# Fitting a minibinder to a NUDIX hydrolase

The target is a NUDIX hydrolase from Burkholderiaceae, possibly one domain of it: MKTRATVICHQAGQVLVVAKTPARWALPGGKPERGEDVRDAAQRELTEETALDELDLSFLFRVDGSNTVHHVFGTEVPPLKVPAPGREIALCRWIAAEKIALLPTGKMTQAIVAAYLARLPAEGAGPAPGDNASPSGESEGAG

The starting design is a 70-residue minibinder: QRRHPLTQAHIEAIADETARRWRESGSKARKELRRIAEEVVRDFSRKHVPLSEEEIDAYTKMIVKIVIVQ

The two are predicted to dock like this:
């Protein structure tokens, strides 16, 4: 079972994507190093891939794949913090979250963004992260 | 030899020029967008950073995606 830390950086209805190669795009993120807490992995990967740091990452939800568990974090990026691609990244780009499927993104990336959009507050009391979210893995002690 | 032959600045310049040419062509066809993107990528390769045919194809596809999501 492989653990992944994934970050939804959001700004004005946009999410940040990284192109790891021209044909492979994803959300910032990666595998925790040995002994690394998944939240620390999310922060480290975000900074390595996009140069963004000093952001508060909040756990949002978990998504299970066949052999992977994605721990998804969210952060609002202030306009003054401008992302830049790390050495391993061809491009960082803001994109309307609804357009993720137009990019060469994997099914897990598309599922994660869809789950994020479904959880956004609508008019009134929207679905906040909580114990009764569709993924029951929001139990923070699962470490 | 190199991990990513084009930088983000290169890619953005190619995308901007591609979008400009497509807008001026008057066509909404994705086939025309791809043809233009390939032209701009090849022009860039000839003048600045030599690319293999595989790299040209990959960047052409990337440029098309960038232009359509803007």
């Amino acid at each position: 079972m492989k653990t992944r830390a994934t970050v939804i950086c959001h700004q004005a209805g946009q999410v940040l994507v990284v192109a790891k190669t021209p044909a492979r795009w994803a959300l910032p993120g990666g595998k925790p190093e040995r002994g690394e807490d998944v939240r620390d992995a999310a922060q480290r990967e975000l900074t390595e891939e996009t140069a963004l740091d000093e952001l508060d990452l909040s756990f949002l939800f978990r998504v299970d794949g066949s052999n992977t568990v994605h721990h998804v974090f969210g952060t609002e990026v202030p306009p003054l913090k401008v992302p830049a691609p790390g050495r391993e990244i061809a491009l960082c780009r803001w994109i309307a979250a609804e357009k993720i499927a137009l990019l060469p993104t994997g099914k897990m990336t598309q599922a994660i963004v869809a789950a994020y959009l479904a959880r956004l507050p609508a008019e009134g009391a929207g679905p906040a992260p909580g114990d009764n979210a569709s993924p029951s893995g929001e139990s923070e002690g699962a470490g | 030899q190199r991990r990513h032959p084009l930088t983000q600045a290169h890619i953005e310049a190619i995308a901007d020029e591609t979008a400009r040419r497509w807008r001026e062509s008057g066509s909404k066809a994705r086939k025309e967008l791809r043809r233009i993107a390939e032209e701009v990528v090849r022009d860039f390769s000839r003048k600045h950073v030599p690319l293999s045919e595989e790299e040209i194809d990959a960047y052409t596809k990337m440029i098309v995606k960038i232009v359509i999501v803007q």

The site brings together two stretches of the target, Ala19 to Trp25 and Pro85 to Pro104. Its loops offer backbone groups for hydrogen bonding, while Trp25, Leu91, Ile95, Leu102 and Leu103 supply hydrophobic surface. The binder meets it with its N-terminal loop and helices 1 and 3.

All structures here are computed, and every change in binding is a prediction rather than a measurement. Each mutant is built on and compared with the template, the best design so far.

## 1. p.Ala58Gly

Q: What does p.Ala58Gly do in helix 3?

A: It scores level with the template, which stays. Without its methyl group, the residue only grazes target Pro22. A few other contacts also drop away, at no evident cost.

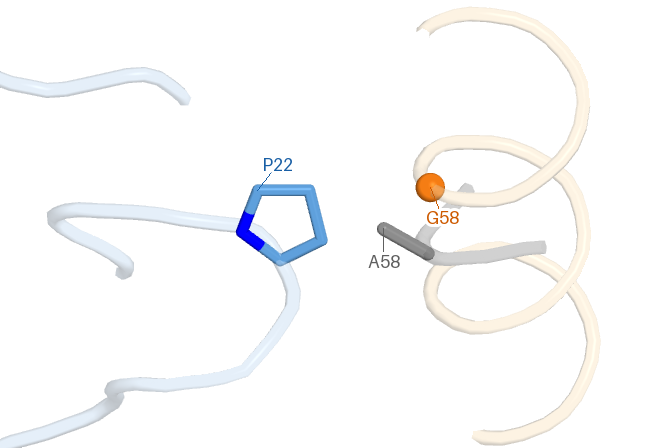
The p.Ala58Gly mutation beside target Pro22, with the old side chain in gray, the new in orange and the target in blue. Each close-up shows one of several predicted models, with close polar atoms joined by dashes; the text goes by what most predictions agree on, which may be fewer bonds.

## 2. p.Glu12Leu and p.Ala58Ile

Q: How do two hydrophobic replacements fare, p.Glu12Leu in helix 1 and p.Ala58Ile?

A: The mutant scores about the same and is set aside. Leu12 rests against target Leu91, which the glutamate hardly reached, and Ile58 meets target Pro22 as alanine did. The added hydrophobic surface brings no net benefit.

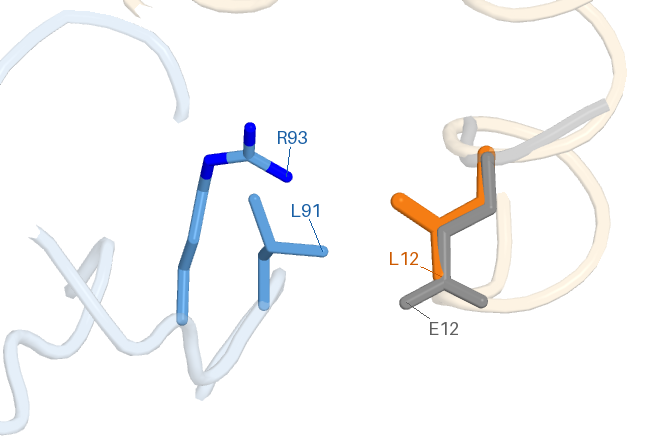
The p.Glu12Leu mutation near target Leu91 and Arg93.

## 3. p.Lys65Asp and p.Ile66Val

Q: What happens when helix 3 takes both p.Lys65Asp and p.Ile66Val?

A: This mutant scores far above the template and replaces it. Lys65 lay against target Pro104 alone, whereas Asp65 also touches Trp25 and Leu103 and hydrogen-bonds to Trp25. Val66 keeps isoleucine's contacts with target Trp25 and Arg93 but leaves Leu91. Nearby, binder Ile68 reaches target Leu102, and the backbone of binder Gln70 bonds to target Lys99.

A carboxylate is a natural partner for tryptophan's ring NH, and shorter side chains may let the helix settle closer. Since the mutations arrive together, neither can take sole credit.

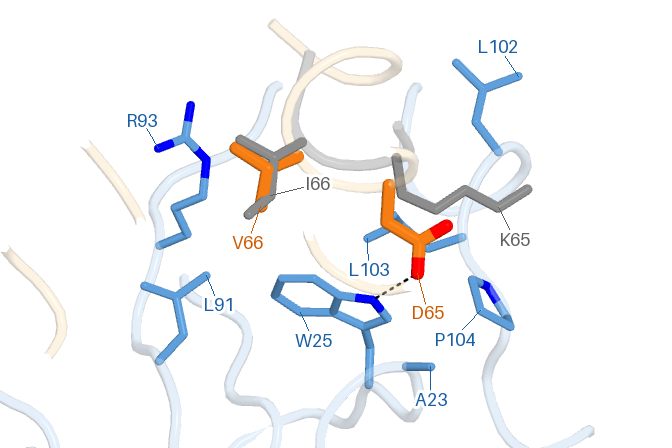
The p.Lys65Asp and p.Ile66Val mutations among target Trp25, Arg93, Leu103 and Pro104.

## 4. p.His4Tyr

Q: How does the N-terminal loop respond to p.His4Tyr?

A: The mutant scores above the template, so Tyr4 is carried forward. Like histidine, it lies along target Glu88, Ile89 and Ala90 and hydrogen-bonds to the Lys20 backbone. It gives up a bond to the Glu88 backbone but reaches Pro22. Binder Arg2 and Arg3 also gain bonds to the target backbone at Ile89 and Arg87, respectively, suggesting that the larger ring helps seat the whole loop.

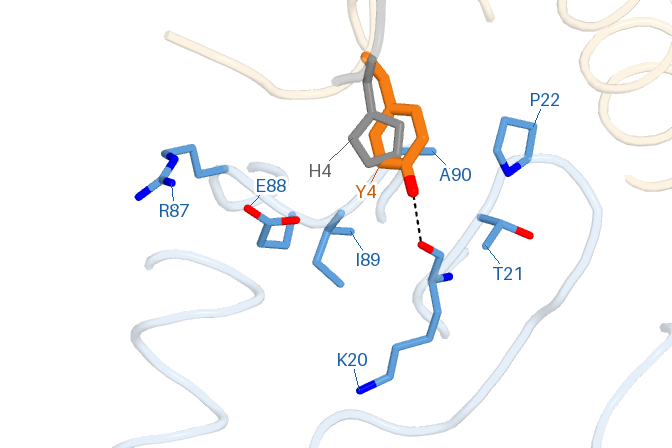
The p.His4Tyr mutation with target Lys20, Pro22 and Arg87 to Ala90.

## 5. p.Gln1Tyr and p.Glu12Tyr

Q: What comes of p.Gln1Tyr at the N-terminus together with p.Glu12Tyr?

A: The pair scores below the template and is dropped. Tyr1 finds no lasting partner, though Tyr12 touches target Leu91 and bonds to the Cys92 backbone. Binder Arg2 and Arg3 lose their new hydrogen bonds, which may outweigh the gains.

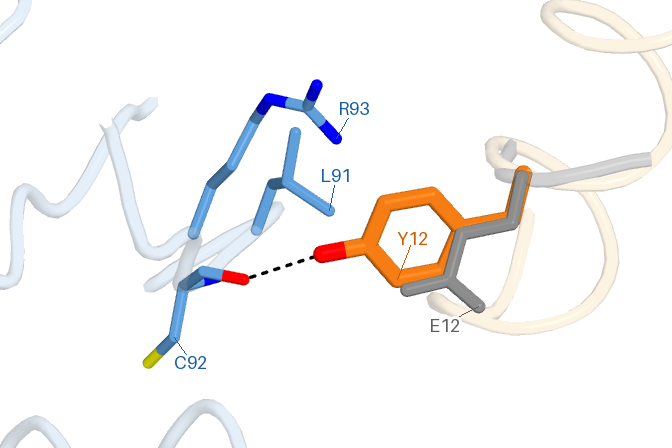
The p.Glu12Tyr mutation beside target Leu91, Cys92 and Arg93.

## 6. p.Ile11Gln and p.Met62Phe

Q: What about p.Ile11Gln in helix 1 with p.Met62Phe in helix 3?

A: Together they score far below the template. Gln11 keeps target Leu91 and adds a bond to the Ala90 backbone. Phe62 trades methionine's contacts with target Pro22 and Leu91 for Ala19, Lys20 and Ala23, and binder Arg2 and Arg3 again lose their bonds to the target backbone. A rigid ring may fit less well than a flexible chain, though its effect is not isolated.

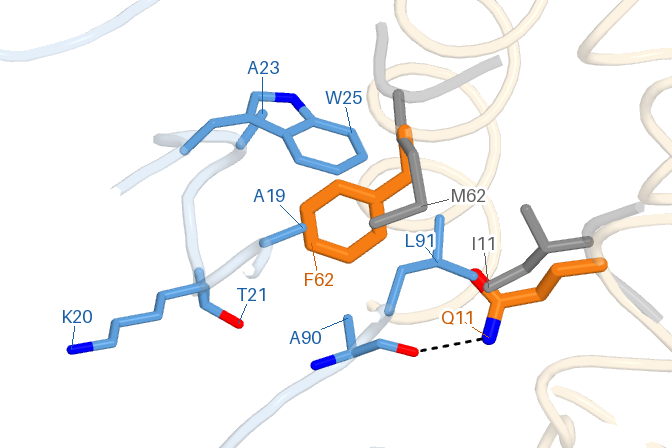
The p.Met62Phe and p.Ile11Gln mutations with target Ala19, Lys20, Ala23, Ala90 and Leu91.

## 7. p.Gln1Leu and p.Tyr59Arg

Q: How does p.Gln1Leu fare alongside p.Tyr59Arg in helix 3?

A: The mutant scores far below the template. Leu1 makes no stable contact, and Arg59 merely brushes target Thr21, where tyrosine had rested on Pro22. Binder Arg3 also loses its bond to target Arg87 and its salt bridge to Glu88. Removing the ring plausibly unsettles this region, but Leu1 could contribute too.

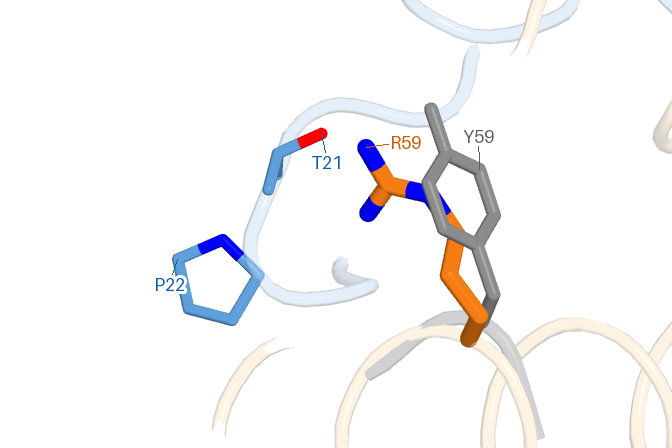
The p.Tyr59Arg mutation near target Thr21 and Pro22.

## 8. p.Arg2Asn

Q: What does p.Arg2Asn do in the N-terminal loop?

A: It scores above the template and is kept. Asn2 retains the hydrogen bond to the backbone of target Ile89 and now nestles against Arg87. A small neutral amide probably sits beside that arginine more easily than another positive charge does. Binder Tyr4 and Tyr59 shift from target Pro22 toward Lys20 and Thr21, respectively, although Tyr4 loses its hydrogen bond to Lys20.

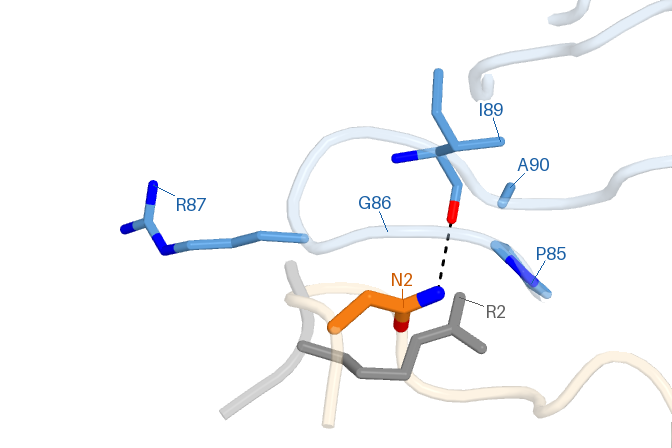
The p.Arg2Asn mutation with target Pro85, Arg87 and Ile89.

## 9. p.Tyr4Pro

Q: How does the same loop take p.Tyr4Pro?

A: This one scores far below the template. Tyrosine spanned target Lys20, Thr21 and Glu88 to Ala90, while proline touches only Ala90. Binder Asn2 and Arg3 also lose their bonds to the target backbone. Proline's short reach and constrained backbone probably both matter.

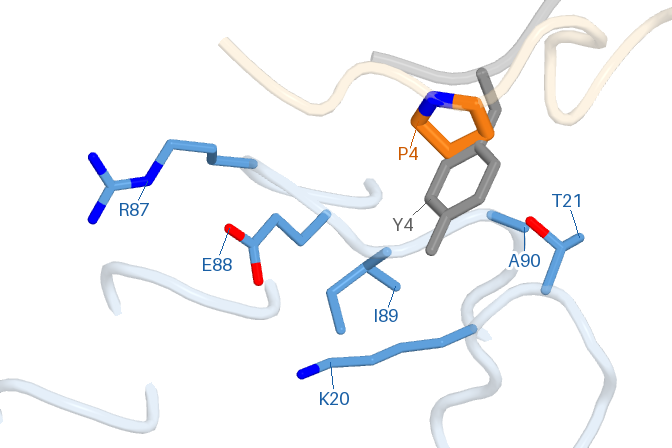
The p.Tyr4Pro mutation with target Lys20, Thr21 and Arg87 to Ala90.

## 10. p.Gln8Asn and p.Met62Leu

Q: What follows from p.Gln8Asn in helix 1 plus p.Met62Leu?

A: The pair scores on a par with the template, which stands. Asn8 preserves glutamine's hydrogen bond to the backbone of target Cys92. Leu62 keeps target Leu91 and exchanges Ala19, Thr21 and Ala23 for Trp25, apparently an even trade.

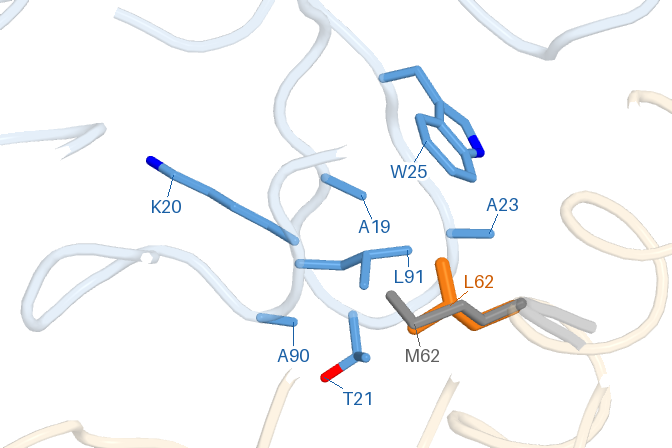
The p.Met62Leu mutation among target Ala19, Thr21, Ala23, Trp25 and Leu91.

## 11. p.Ala58Gly

Q: How does p.Ala58Gly behave on the current template?

A: It again scores about the same and is not adopted. Glycine only skims target Thr21 and Pro22, so alanine's contact with Pro22 seems to contribute little.

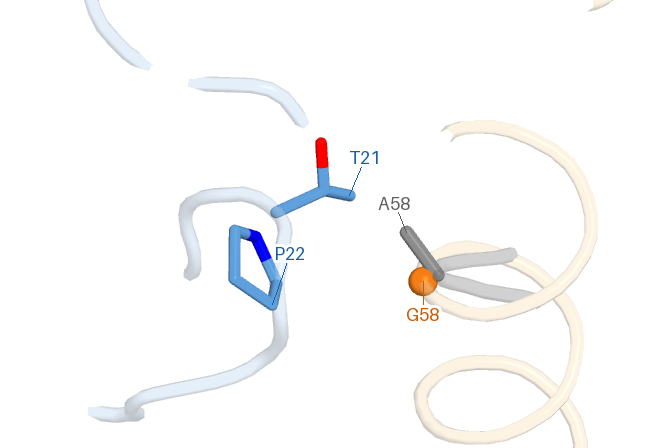
The p.Ala58Gly mutation beside target Thr21 and Pro22.

## 12. p.Arg3His

Q: What is the effect of p.Arg3His in the N-terminal loop?

A: The mutant scores below the template. His3 keeps the main-chain hydrogen bond with target Arg87 and leans on that residue, but loses both arginine's salt bridge and its packing with Glu88. Leaving Glu88 altogether is a likely cause.

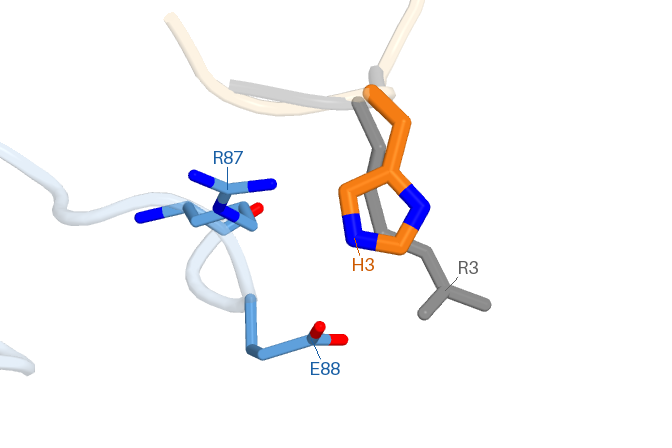
The p.Arg3His mutation with target Arg87 and Glu88.

## 13. p.Gln8Asn

Q: What does p.Gln8Asn do alone?

A: It scores level with the template, so Gln8 stays. The shorter amide packs less against target Cys92, yet still bonds to its backbone and touches Pro85 and Leu91. Either length appears to serve.

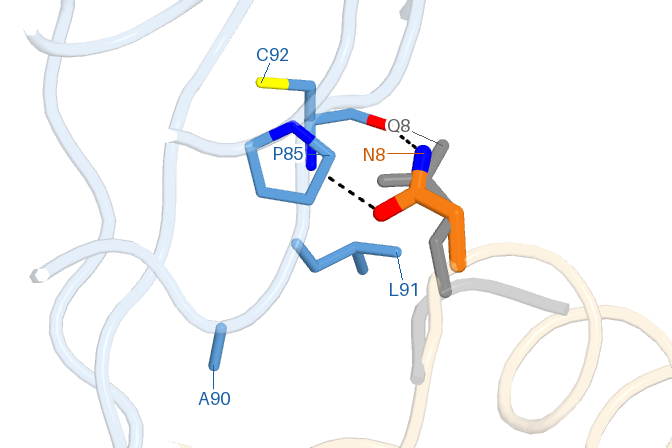
The p.Gln8Asn mutation with target Pro85, Leu91 and Cys92.

## 14. p.Glu12Tyr and p.Met62Trp

Q: How do p.Glu12Tyr and p.Met62Trp fare together?

A: They score far below the template. There, Glu12 forms a salt bridge with target Arg93, and Met62 fits among target Ala19, Thr21, Ala23 and Leu91. The mutant cannot be placed reliably, so its contacts offer no explanation. Crowding by tryptophan and loss of the charge pair are only possibilities.

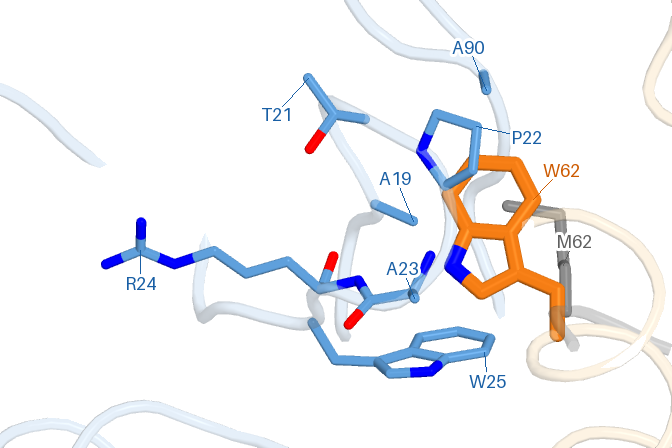
The p.Met62Trp mutation with target Ala19, Thr21, Ala23 and Trp25.

## 15. p.Arg3Ile and p.Met62Leu

Q: What happens when p.Arg3Ile accompanies p.Met62Leu?

A: The mutant scores much like the template, which remains. Leu62 moves to target Pro22 and Trp25. Ile3 cannot form a salt bridge, but it keeps the main-chain bond with target Arg87 and, unlike histidine, still lies against Glu88. This suggests that packing matters more than charge here.

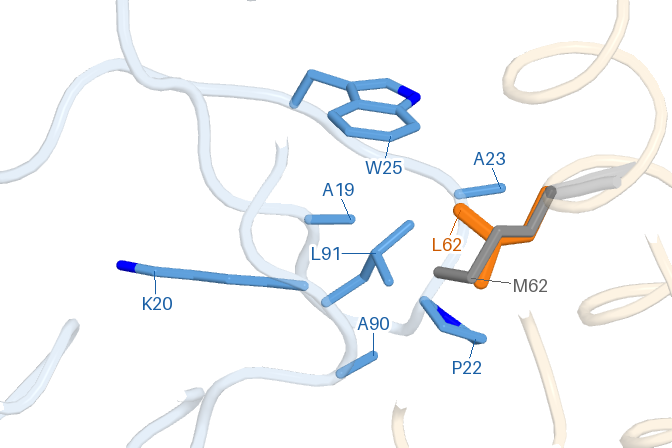
The p.Met62Leu mutation near target Pro22, Trp25 and Leu91.

## 16. p.Val66Trp

Q: How does helix 3 respond to p.Val66Trp?

A: The result scores below the template. Trp66 gains target Leu91 and a hydrogen bond from its own backbone to Arg93, but loses valine's contact with Trp25. Binder Val69 also comes off target Ile95, so the bulky ring may be displacing the end of the helix.

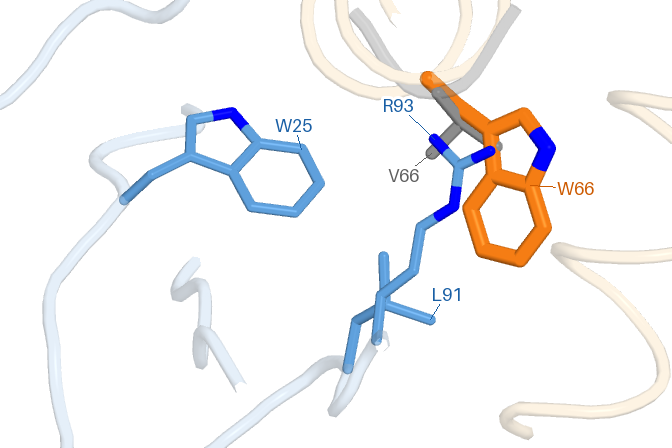
The p.Val66Trp mutation with target Trp25, Leu91 and Arg93.

## 17. p.Val66Ser and p.Gln70Phe

Q: What about p.Val66Ser with p.Gln70Phe at the C-terminus?

A: This pair scores far below the template. Ser66 leaves target Trp25 and scarcely reaches Arg93. Phe70 covers target Trp25, Arg93, Ile95 and Leu103, but its backbone no longer bonds to Lys99. The new ring apparently cannot make up for these losses, though either mutation could be responsible.

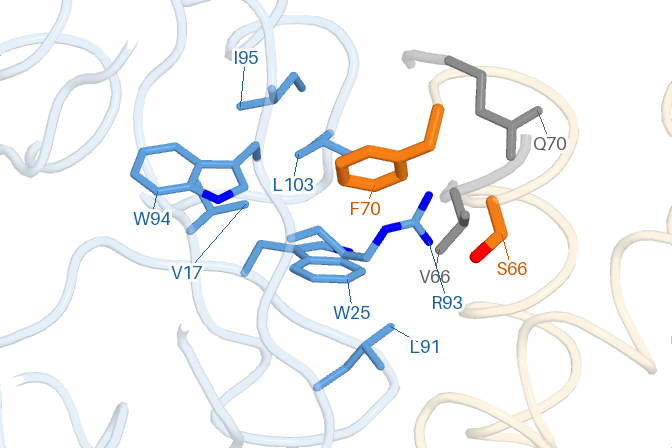
The p.Gln70Phe and p.Val66Ser mutations among target Trp25, Arg93, Ile95 and Leu103.

## 18. p.Ala58Gly and p.Met62Leu

Q: What comes of combining p.Ala58Gly and p.Met62Leu?

A: The combination scores even with the template and is left behind. Gly58 has only faint contact with target Thr21 and Pro22, while Leu62 sits against target Thr21 and Trp25. Helix 3 seems to absorb both changes.

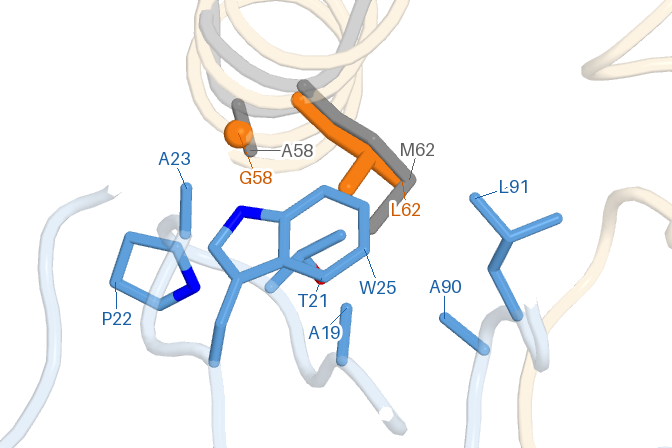
The p.Met62Leu and p.Ala58Gly mutations with target Thr21, Pro22 and Trp25.

## 19. p.Met62Leu

Q: What does p.Met62Leu do by itself?

A: It scores about the same, so Met62 stays. Leucine keeps target Thr21 and takes up Trp25 in place of Ala19, Ala23 and Leu91. A similarly sized aliphatic chain appears sufficient.

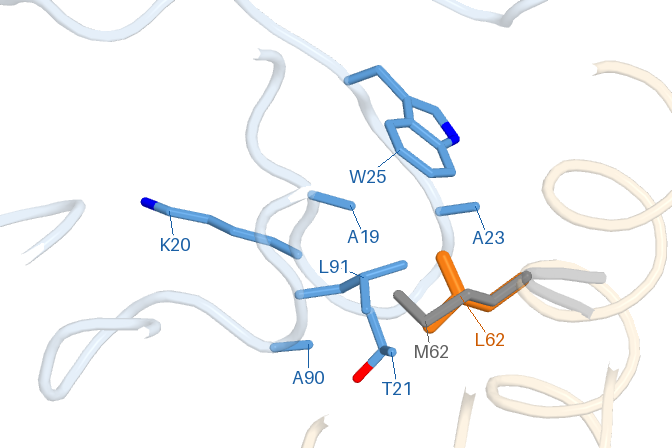
The p.Met62Leu mutation with target Ala19, Thr21, Ala23, Trp25 and Leu91.

## What this target wants

The best design is mutant 8, which carries p.Arg2Asn, p.His4Tyr, p.Lys65Asp and p.Ile66Val. It scores far above the start, and its interface is predicted with confidence.

Its sequence is: QNRYPLTQAHIEAIADETARRWRESGSKARKELRRIAEEVVRDFSRKHVPLSEEEIDAYTKMIVDVVIVQ

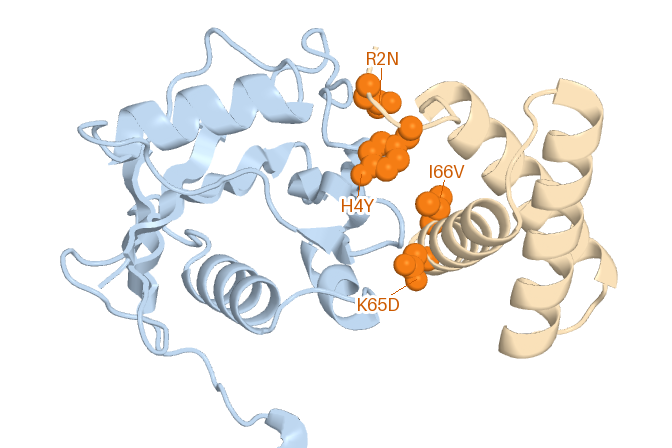
The final complex, with the target in pale blue, the binder in pale orange and side chains that differ from the start as orange spheres.

The predictions favor a binder anchored in two places. One is the N-terminal loop, hydrogen-bonded along the backbone of target Arg87 to Ile89. It does best with a small amide at position 2, a side chain at 3 that packs against target Glu88, and tyrosine at 4 to bridge both stretches of the site.

The other is the end of helix 3, where aspartate at 65 and valine at 66 are favored as a pair against target Trp25. Beside them, hydrophobic binder residues Ile68 and Val69 cover the patch around target Leu102.

Between these anchors, the models accept either amide at binder position 8, methionine or leucine at 62, and some variety at 58. They disfavor histidine at 3, proline at 4 and tryptophan at 66. Aromatics at 62, tyrosine at 12, arginine at 59 and serine at 66 also look best avoided, though that evidence comes only from double mutants. In these predictions, new contacts tend not to help when they come at the expense of an anchor.